# A nanobody against an HTH domain protein

Target, an HTH (helix-turn-helix) domain protein: MVNERFTPTENQERVLDVFKKGREIPDEPWGYANPLRIRAETGMKKQRVNDALGSLVDAGWIEQHHVDDEPVRGLYRFVDDPREE

Starting nanobody: QVQLVESGGGLVQAGGSLRLSCAASGIIEGIVDMGWYRQAPGKERELVAGILLIIDITYYADSVKGRFTISRDNAKNTVYLQMNSLKPEDTAVYYCAADEVGLLDDDYWGQGTQVTVSS

Here is the predicted structure of the unmutated complex.
């Protein structure tokens, strides 16, 4: 359930961009990120990254990754950006 | 309590190769990412390469794609960085880092290993 009315802040956009990295490259895996990679690529402090992840999860634009229906703590995947077709 | 020990740094001529190793020890359950970062004098630390251990997906900074390869040996809890076609701009201290996204919101970092690429 993706919240189509959610409007990301600048920080949430920076985090979302990490998940989108590599999307345009054929056959290259993309759409996954963890907080360390996000902090390294954005330069954002830990709390700001964690807050942005929470908001993006609440909006349904990203989610925690699951293995056998169990969430993997600290691993997230891209679901959708409803502003894109 | 995770300890990361880097090795394999040194001096190499441009066009050469080096292989860095990062051995993880201690209480290593819950580590979900290991990777390499570098810092040149007067510059900010930057991502080089990482691996999402659960799903075995690697990722790279654009500046090293095609030249560097990250890999792992699960039996030894060790991550490697194969660096080929080295350039003077690759000169930096290389740090191994691990992300444990458990109860403690902390990263683990190694001591760093110097890589110097002469032209």
């Amino acid at each position: 359930m993706v919240n189509e009315r959610f409007t990301p802040t600048e920080n949430q956009e920076r985090v979302l961009d990490v998940f989108k990295k590599g999307r345009e490259i054929p056959d290259e895996p993309w759409g996954y990120a963890n907080p360390l990679r996000i902090r390294a690529e954005t330069g954002m402090k830990k709390q700001r990254v964690n807050d942005a992840l929470g908001s993006l999860v609440d909006a349904g634009w990203i989610e925690q990754h699951h293995v056998d229906d169990e969430p993997v703590r600290g691993l997230y995947r891209f679901v959708d950006d409803p502003r894109e077709e | 309590q995770v300890q990361l020990v880097e090795s394999g740094g040194g001096l190499v001529q441009a066009g050469g190769s080096l292989r860095l190793s990062c051995a993880a020890s201690g209480i290593i359950e819950g580590i979900v990412d290991m990777g390499w970062y570098r810092q040149a004098p007067g510059k900010e630390r930057e991502l080089v390469a990482g691996i999402l251990l659960i799903i075995d997906i690697t990722y790279y900074a654009d500046s090293v794609k095609g030249r560097f390869t990250i890999s792992r040996d699960n039996a030894k809890n060790t991550v490697y960085l194969q660096m080929n076609s080295l350039k003077p701009e690759d000169t930096a201290v290389y740090y191994c880092a691990a992300d444990e996204v458990g109860l403690l919101d902390d990263d683990y970092w190694g001591q760093g290993t110097q890589v110097t690429v002469s032209s």

The site on the target has a helical part, including P35, L36, R37, R39, A40 and K46, and a stretch of loops and strands, including Y32, N34, V72, R73, G74 and L75. The nanobody initially meets Y32, V72 and L75 with aliphatic side chains from CDR2, and R39 and K46 with aspartates from CDR3.

All structures, and every verdict on whether binding rises, falls or holds, come from computation rather than measurement. Each variant is built on the best design so far and compared with it, and its substitutions are dropped unless stated otherwise. Numbering is sequential along each chain, not by an antibody scheme. Substituted residues belong to the nanobody, and the partners they contact belong to the target.

## D33→V and L52→D

Predicted binding is much weaker with this pair. D33 in CDR1 originally rests against N34, and L52 in CDR2 against Y32, N34 and L75. The variant has no reliable placement on the target. Burying a charge beside an aromatic ring and a leucine is a plausible cost, but the two effects cannot be separated.

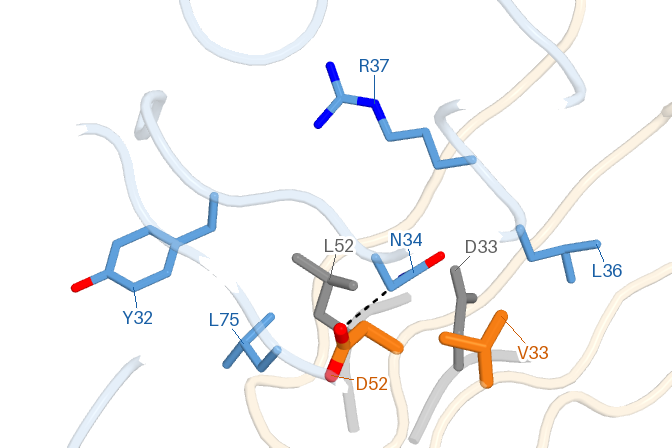
L52→D and D33→V near target Y32, N34 and L75, with old side chains gray, new ones orange and target residues blue. These views use one predicted model apiece and draw its polar contacts as dashes; the discussion ignores those that don't recur across predictions.

## L52→T, Y59→H and D107→K

Together these make predicted binding much weaker, and the complex cannot be modelled with confidence. Threonine offers less nonpolar surface than L52, and histidine is smaller than Y59, the CDR2 residue lying against R37. In CDR3, lysine replaces D107's salt bridge partnership with R39 by a like charge, which may repel it.

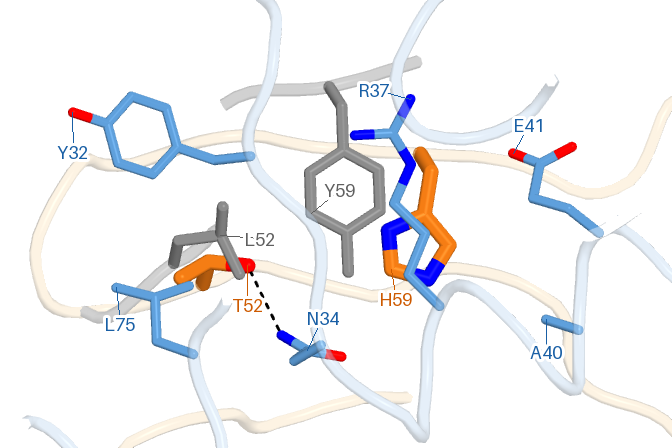
L52→T and Y59→H with target Y32, N34, R37 and L75.

## D99→S and V101→I

These CDR3 substitutions weaken predicted binding. D99 hydrogen-bonds to N34 and the backbone of L36, and also packs against L36, while V101 touches R73 and G74. Serine may be too short or isoleucine too bulky, though no dependable structure emerges to settle the matter.

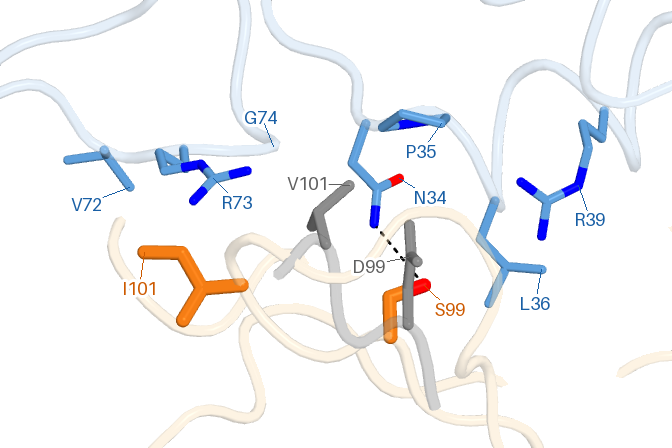
D99→S and V101→I with target N34, L36, R73 and G74.

## Y59→L, L103→M and D107→E

Predicted binding falls sharply, leaving the binding geometry uncertain. Leucine removes the ring that meets R37, and glutamate keeps the charge facing R39 but lengthens its reach. L103 in CDR3 has no persistent contact to lose, so suspicion falls more on the other two positions.

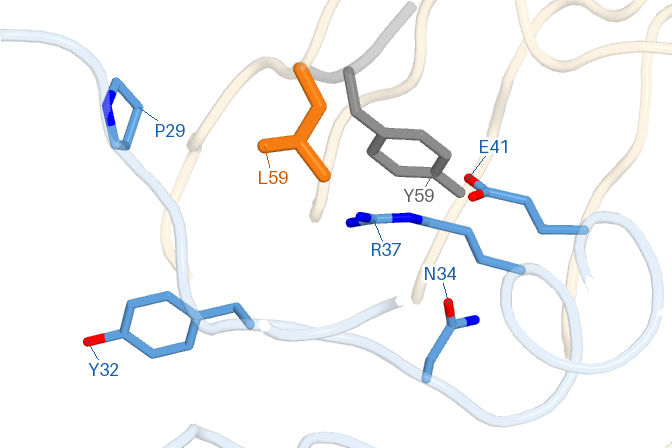
Y59→L with target P29, Y32 and R37.

## I54→V and D105→Q

Predicted binding is stronger, and this variant becomes the best design so far. In CDR2, valine keeps I54's contact with V72 and adds L75, suggesting a comfortable fit among aliphatic neighbours. In CDR3, the hydrogen bond from position 105 to K46 survives the loss of charge, as it uses the backbone. Neither substitution can be credited alone.

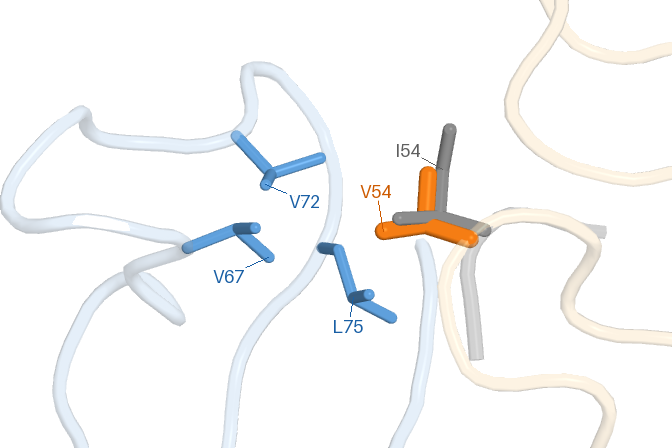
I54→V with target V67, V72 and L75.

## L52→Y, I55→V and D99→L

This combination strengthens predicted binding, and all three are carried forward. Y52 retains leucine's contacts with Y32, N34 and L75, adds A33, and hydrogen-bonds to R37 and the backbone of Y32. A ring tipped with a hydroxyl seems well suited to this partly polar surface.

L99 gives up aspartate's hydrogen bonds and packs against N34 and L36, while nanobody D33 gains a hydrogen bond to N34. There are losses too: V55 in CDR2 keeps L75 but leaves Y32 and H65, nanobody D62 loses a salt bridge with target K21, and nanobody V101 parts from G74.

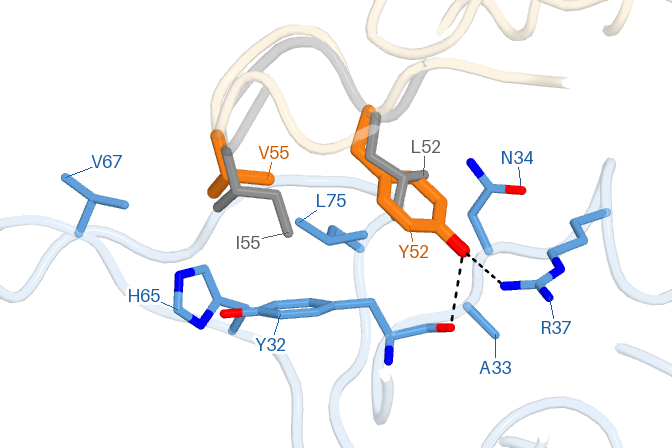
L52→Y and I55→V with target Y32, A33, N34, R37, H65 and L75.

## T58→G, Y59→V and L99→F

Here predicted binding is much weaker. V59 only grazes R37, and F99 keeps L36 but loses N34. Nanobody Y52 also leaves N34, although it now packs against R37, and nanobody D33 forms a salt bridge with that arginine. Position 58 has no lasting contact either way, but glycine could loosen CDR2.

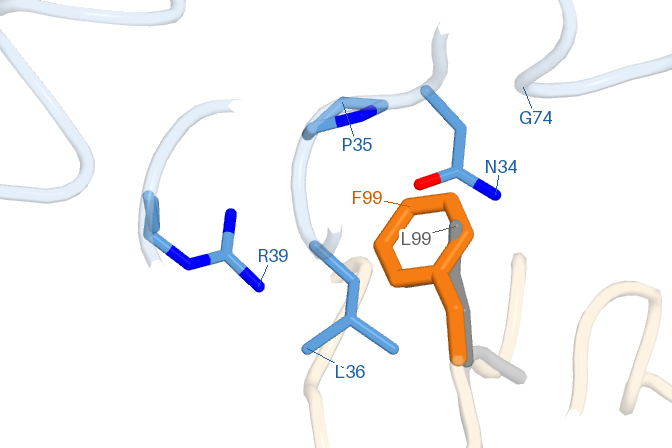
L99→F with target N34, P35 and L36.

## Y59→L and L99→F

The pair greatly weakens predicted binding. L59 abandons R37 and merely brushes P29 and Y32. F99 trades N34 for R37 and A40 while keeping L36. Arginine's flat guanidinium group often stacks on aromatic rings, so losing the tyrosine may matter, but so may the extra bulk at 99.

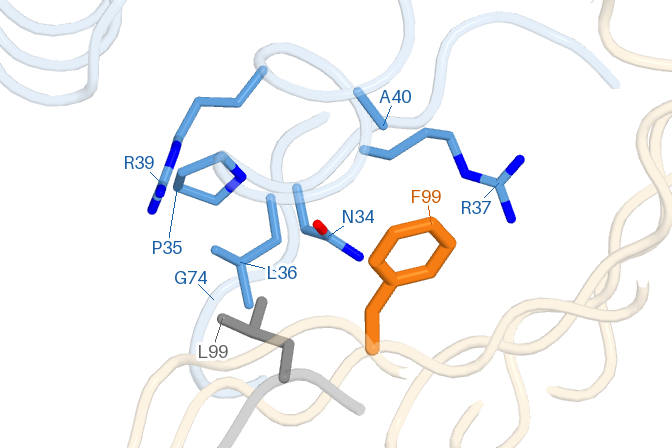
L99→F with target N34, L36, R37 and A40.

## Y52→L and L99→Y

Predicted binding is weaker for this variant. L52 still meets Y32 and N34, but loses A33, L75 and both hydrogen bonds. Y99 adds P35 to the contacts with N34 and L36, and nanobody V54 and V55 pick up L75 and Y32, respectively. The added packing apparently does not replace what Y52 supplies.

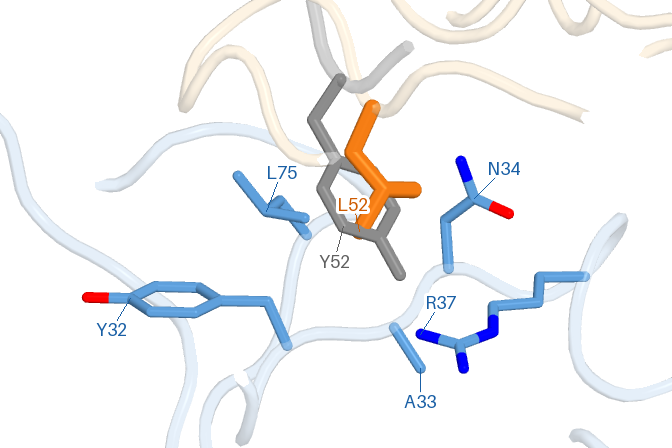
Y52→L with target Y32, A33, N34, R37 and L75.

## A97→G and D107→Y

A large drop in predicted binding follows these CDR3 substitutions. Y107 lies against L36 instead of forming a salt bridge with R39. Glycine gives up A97's faint touch on L36, and nanobody L99 loses that leucine too. Both the missing charge pair and the disturbed packing could contribute.

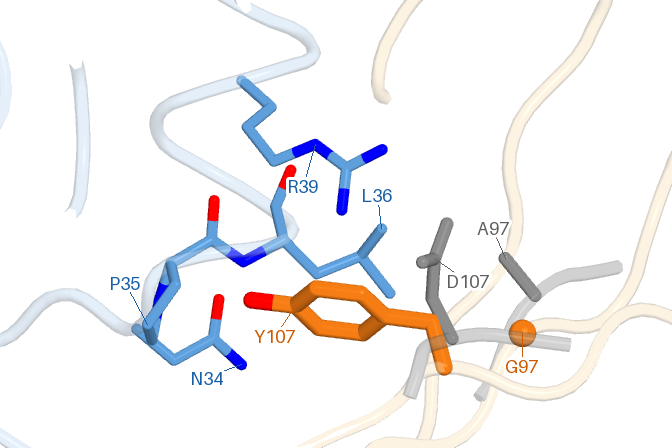
D107→Y and A97→G with target L36 and R39.

## Y52→D, L104→P and Q105→D

Predicted binding is far weaker. Of Y52's broad network, aspartate offers only a hydrogen bond to N34, probably the main loss. In CDR3, proline ends L104's marginal contact with K46, while D105 makes a backbone hydrogen bond to the lysine, which Q105 hardly touches in the best design so far. Nanobody framework residue L47 shifts from E41 to A40.

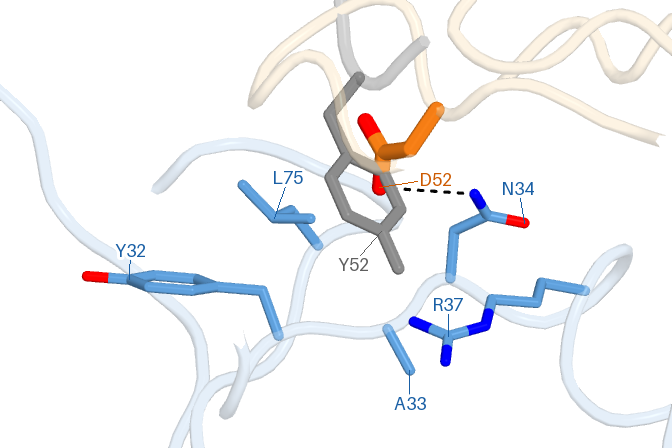
Y52→D with target Y32, N34, R37 and L75.

## V54→I and Q105→D

Restoring these two starting residues leaves predicted binding essentially unchanged, so V54 and Q105 stay. Either side chain at 54 meets V72. D105 forms a salt bridge with K46, and nanobody V55 regains Y32, without a net benefit. The earlier advantage of valine and glutamine thus seems to depend on the surrounding sequence.

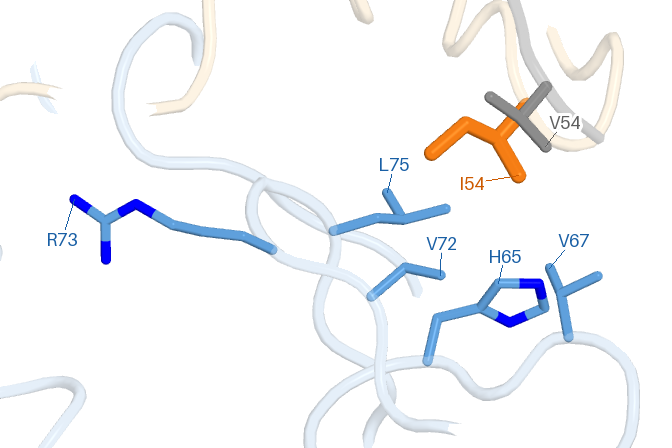
V54→I with target V67, V72 and L75.

## Y59→W and L99→M

With these two, predicted binding weakens greatly. W59 still lies against R37, and M99 keeps L36 while exchanging N34 for P35. Such modest contact changes do not explain so large a loss. Simply keeping a ring at 59 and a nonpolar residue at 99 is not enough.

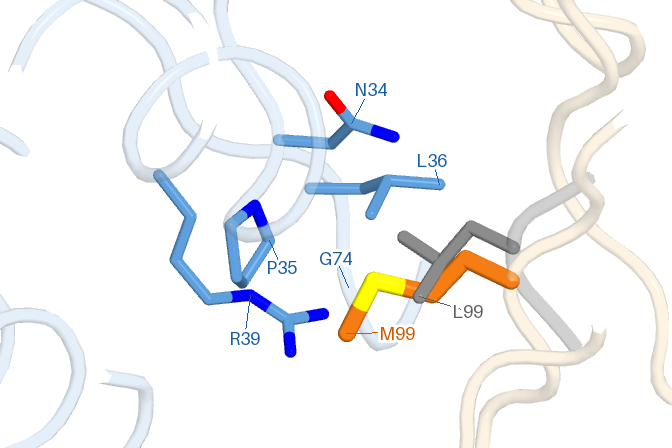
L99→M with target N34, P35 and L36.

## V32→I and V101→S

Predicted binding becomes much stronger, making this the best design so far. In CDR1, V32 scarcely reaches R73, whereas the longer I32 packs against V72 and G74. S101 replaces valine's packing on R73 with a hydrogen bond to its backbone, and nanobody G102 adds a backbone-to-backbone bond with the same residue. Nanobody V55 and Q105 also gain Y32 and P35, respectively.

A small polar residue may let CDR3 approach the target loop closely while isoleucine covers its nonpolar surface, though their separate shares are unknown.

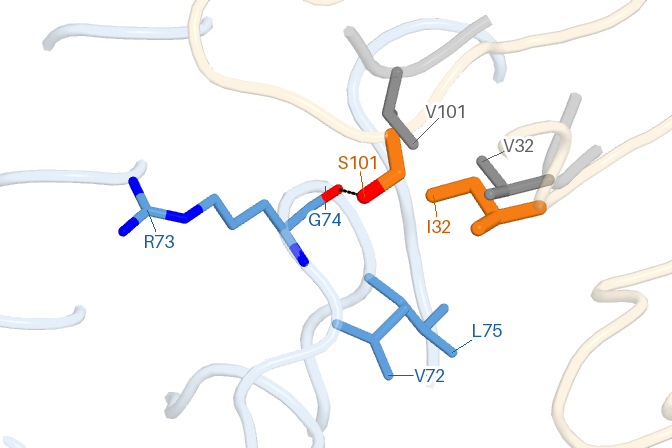
V32→I and V101→S with target V72, R73 and G74.

## V54→W and D107→W

The two tryptophans make predicted binding much weaker. W54 reaches V67 as well as V72, and W107 keeps D107's contact with L36 but not its salt bridge with R39. The nanobody shifts on the target: its Y59 gains a hydrogen bond to N34, but its I32, D33 and L99 lose packing against G74, N34 and L36, respectively. The bulky rings may displace it.

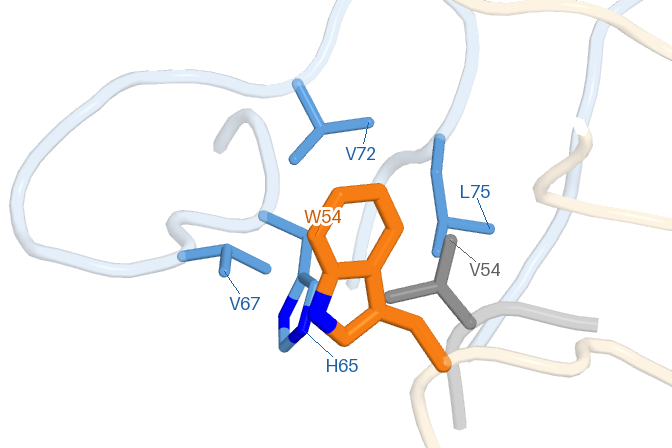
V54→W with target V67, V72 and L75.

## D33→I, Y52→L and L99→Y

Predicted binding drops steeply. I33 touches N34 but cannot keep aspartate's hydrogen bond. L52 holds only N34 and L75, losing both of tyrosine's hydrogen bonds, and Y99 exchanges N34 for P35 while keeping L36. Farther away, nanobody G102 loses its bond to R73 and nanobody V55 leaves Y32. Removing polar anchors around N34 appears to unsettle the wider interface.

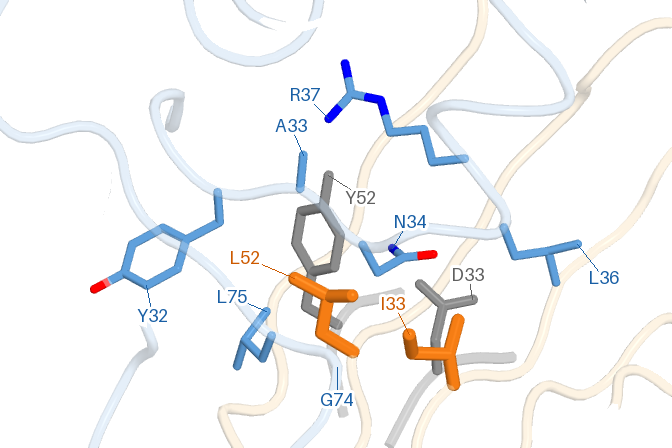
Y52→L and D33→I with target Y32, N34, R37 and L75.

## The resulting design

The best design overall carries V32→I, L52→Y, I54→V, I55→V, D99→L, V101→S and D105→Q. Its predicted binding is much stronger than that of the starting nanobody, and its interface is modelled with confidence.

Final nanobody: QVQLVESGGGLVQAGGSLRLSCAASGIIEGIIDMGWYRQAPGKERELVAGIYLVVDITYYADSVKGRFTISRDNAKNTVYLQMNSLKPEDTAVYYCAALESGLLQDDYWGQGTQVTVSS

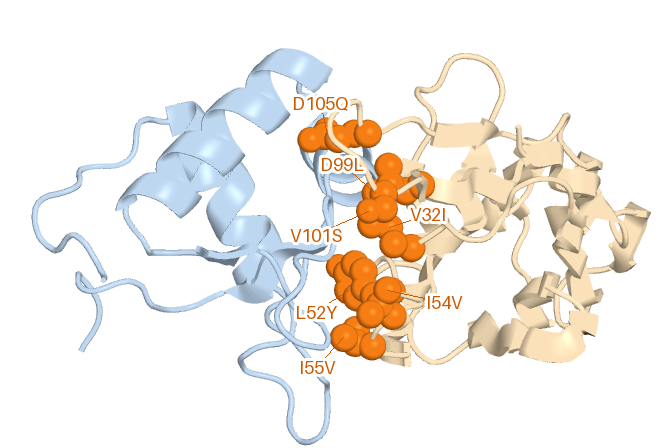
The whole final complex, with the target pale blue, the nanobody pale orange and side chains that differ from the start as orange spheres.

## What the target wants

Around target Y32, N34, R37 and L75, the predictions favor a binder that combines packing with hydrogen bonds: tyrosine at 52, aspartate at 33 and tyrosine at 59. Against target L36 and R39, they favor leucine at 99 and aspartate at 107. Along target V72 to L75, they favor modest aliphatic side chains at 32, 54 and 55, with serine at 101 bonding to the R73 backbone. Position 105 accepts glutamine or aspartate near target K46.

Variants with weaker predicted binding suggest avoiding aspartate or threonine at 52, nonpolar residues at 33, aromatic rings at 99, tryptophan at 54, and replacement of Y59 or D107. Because substitutions were always made in groups, these preferences are inferences from combinations.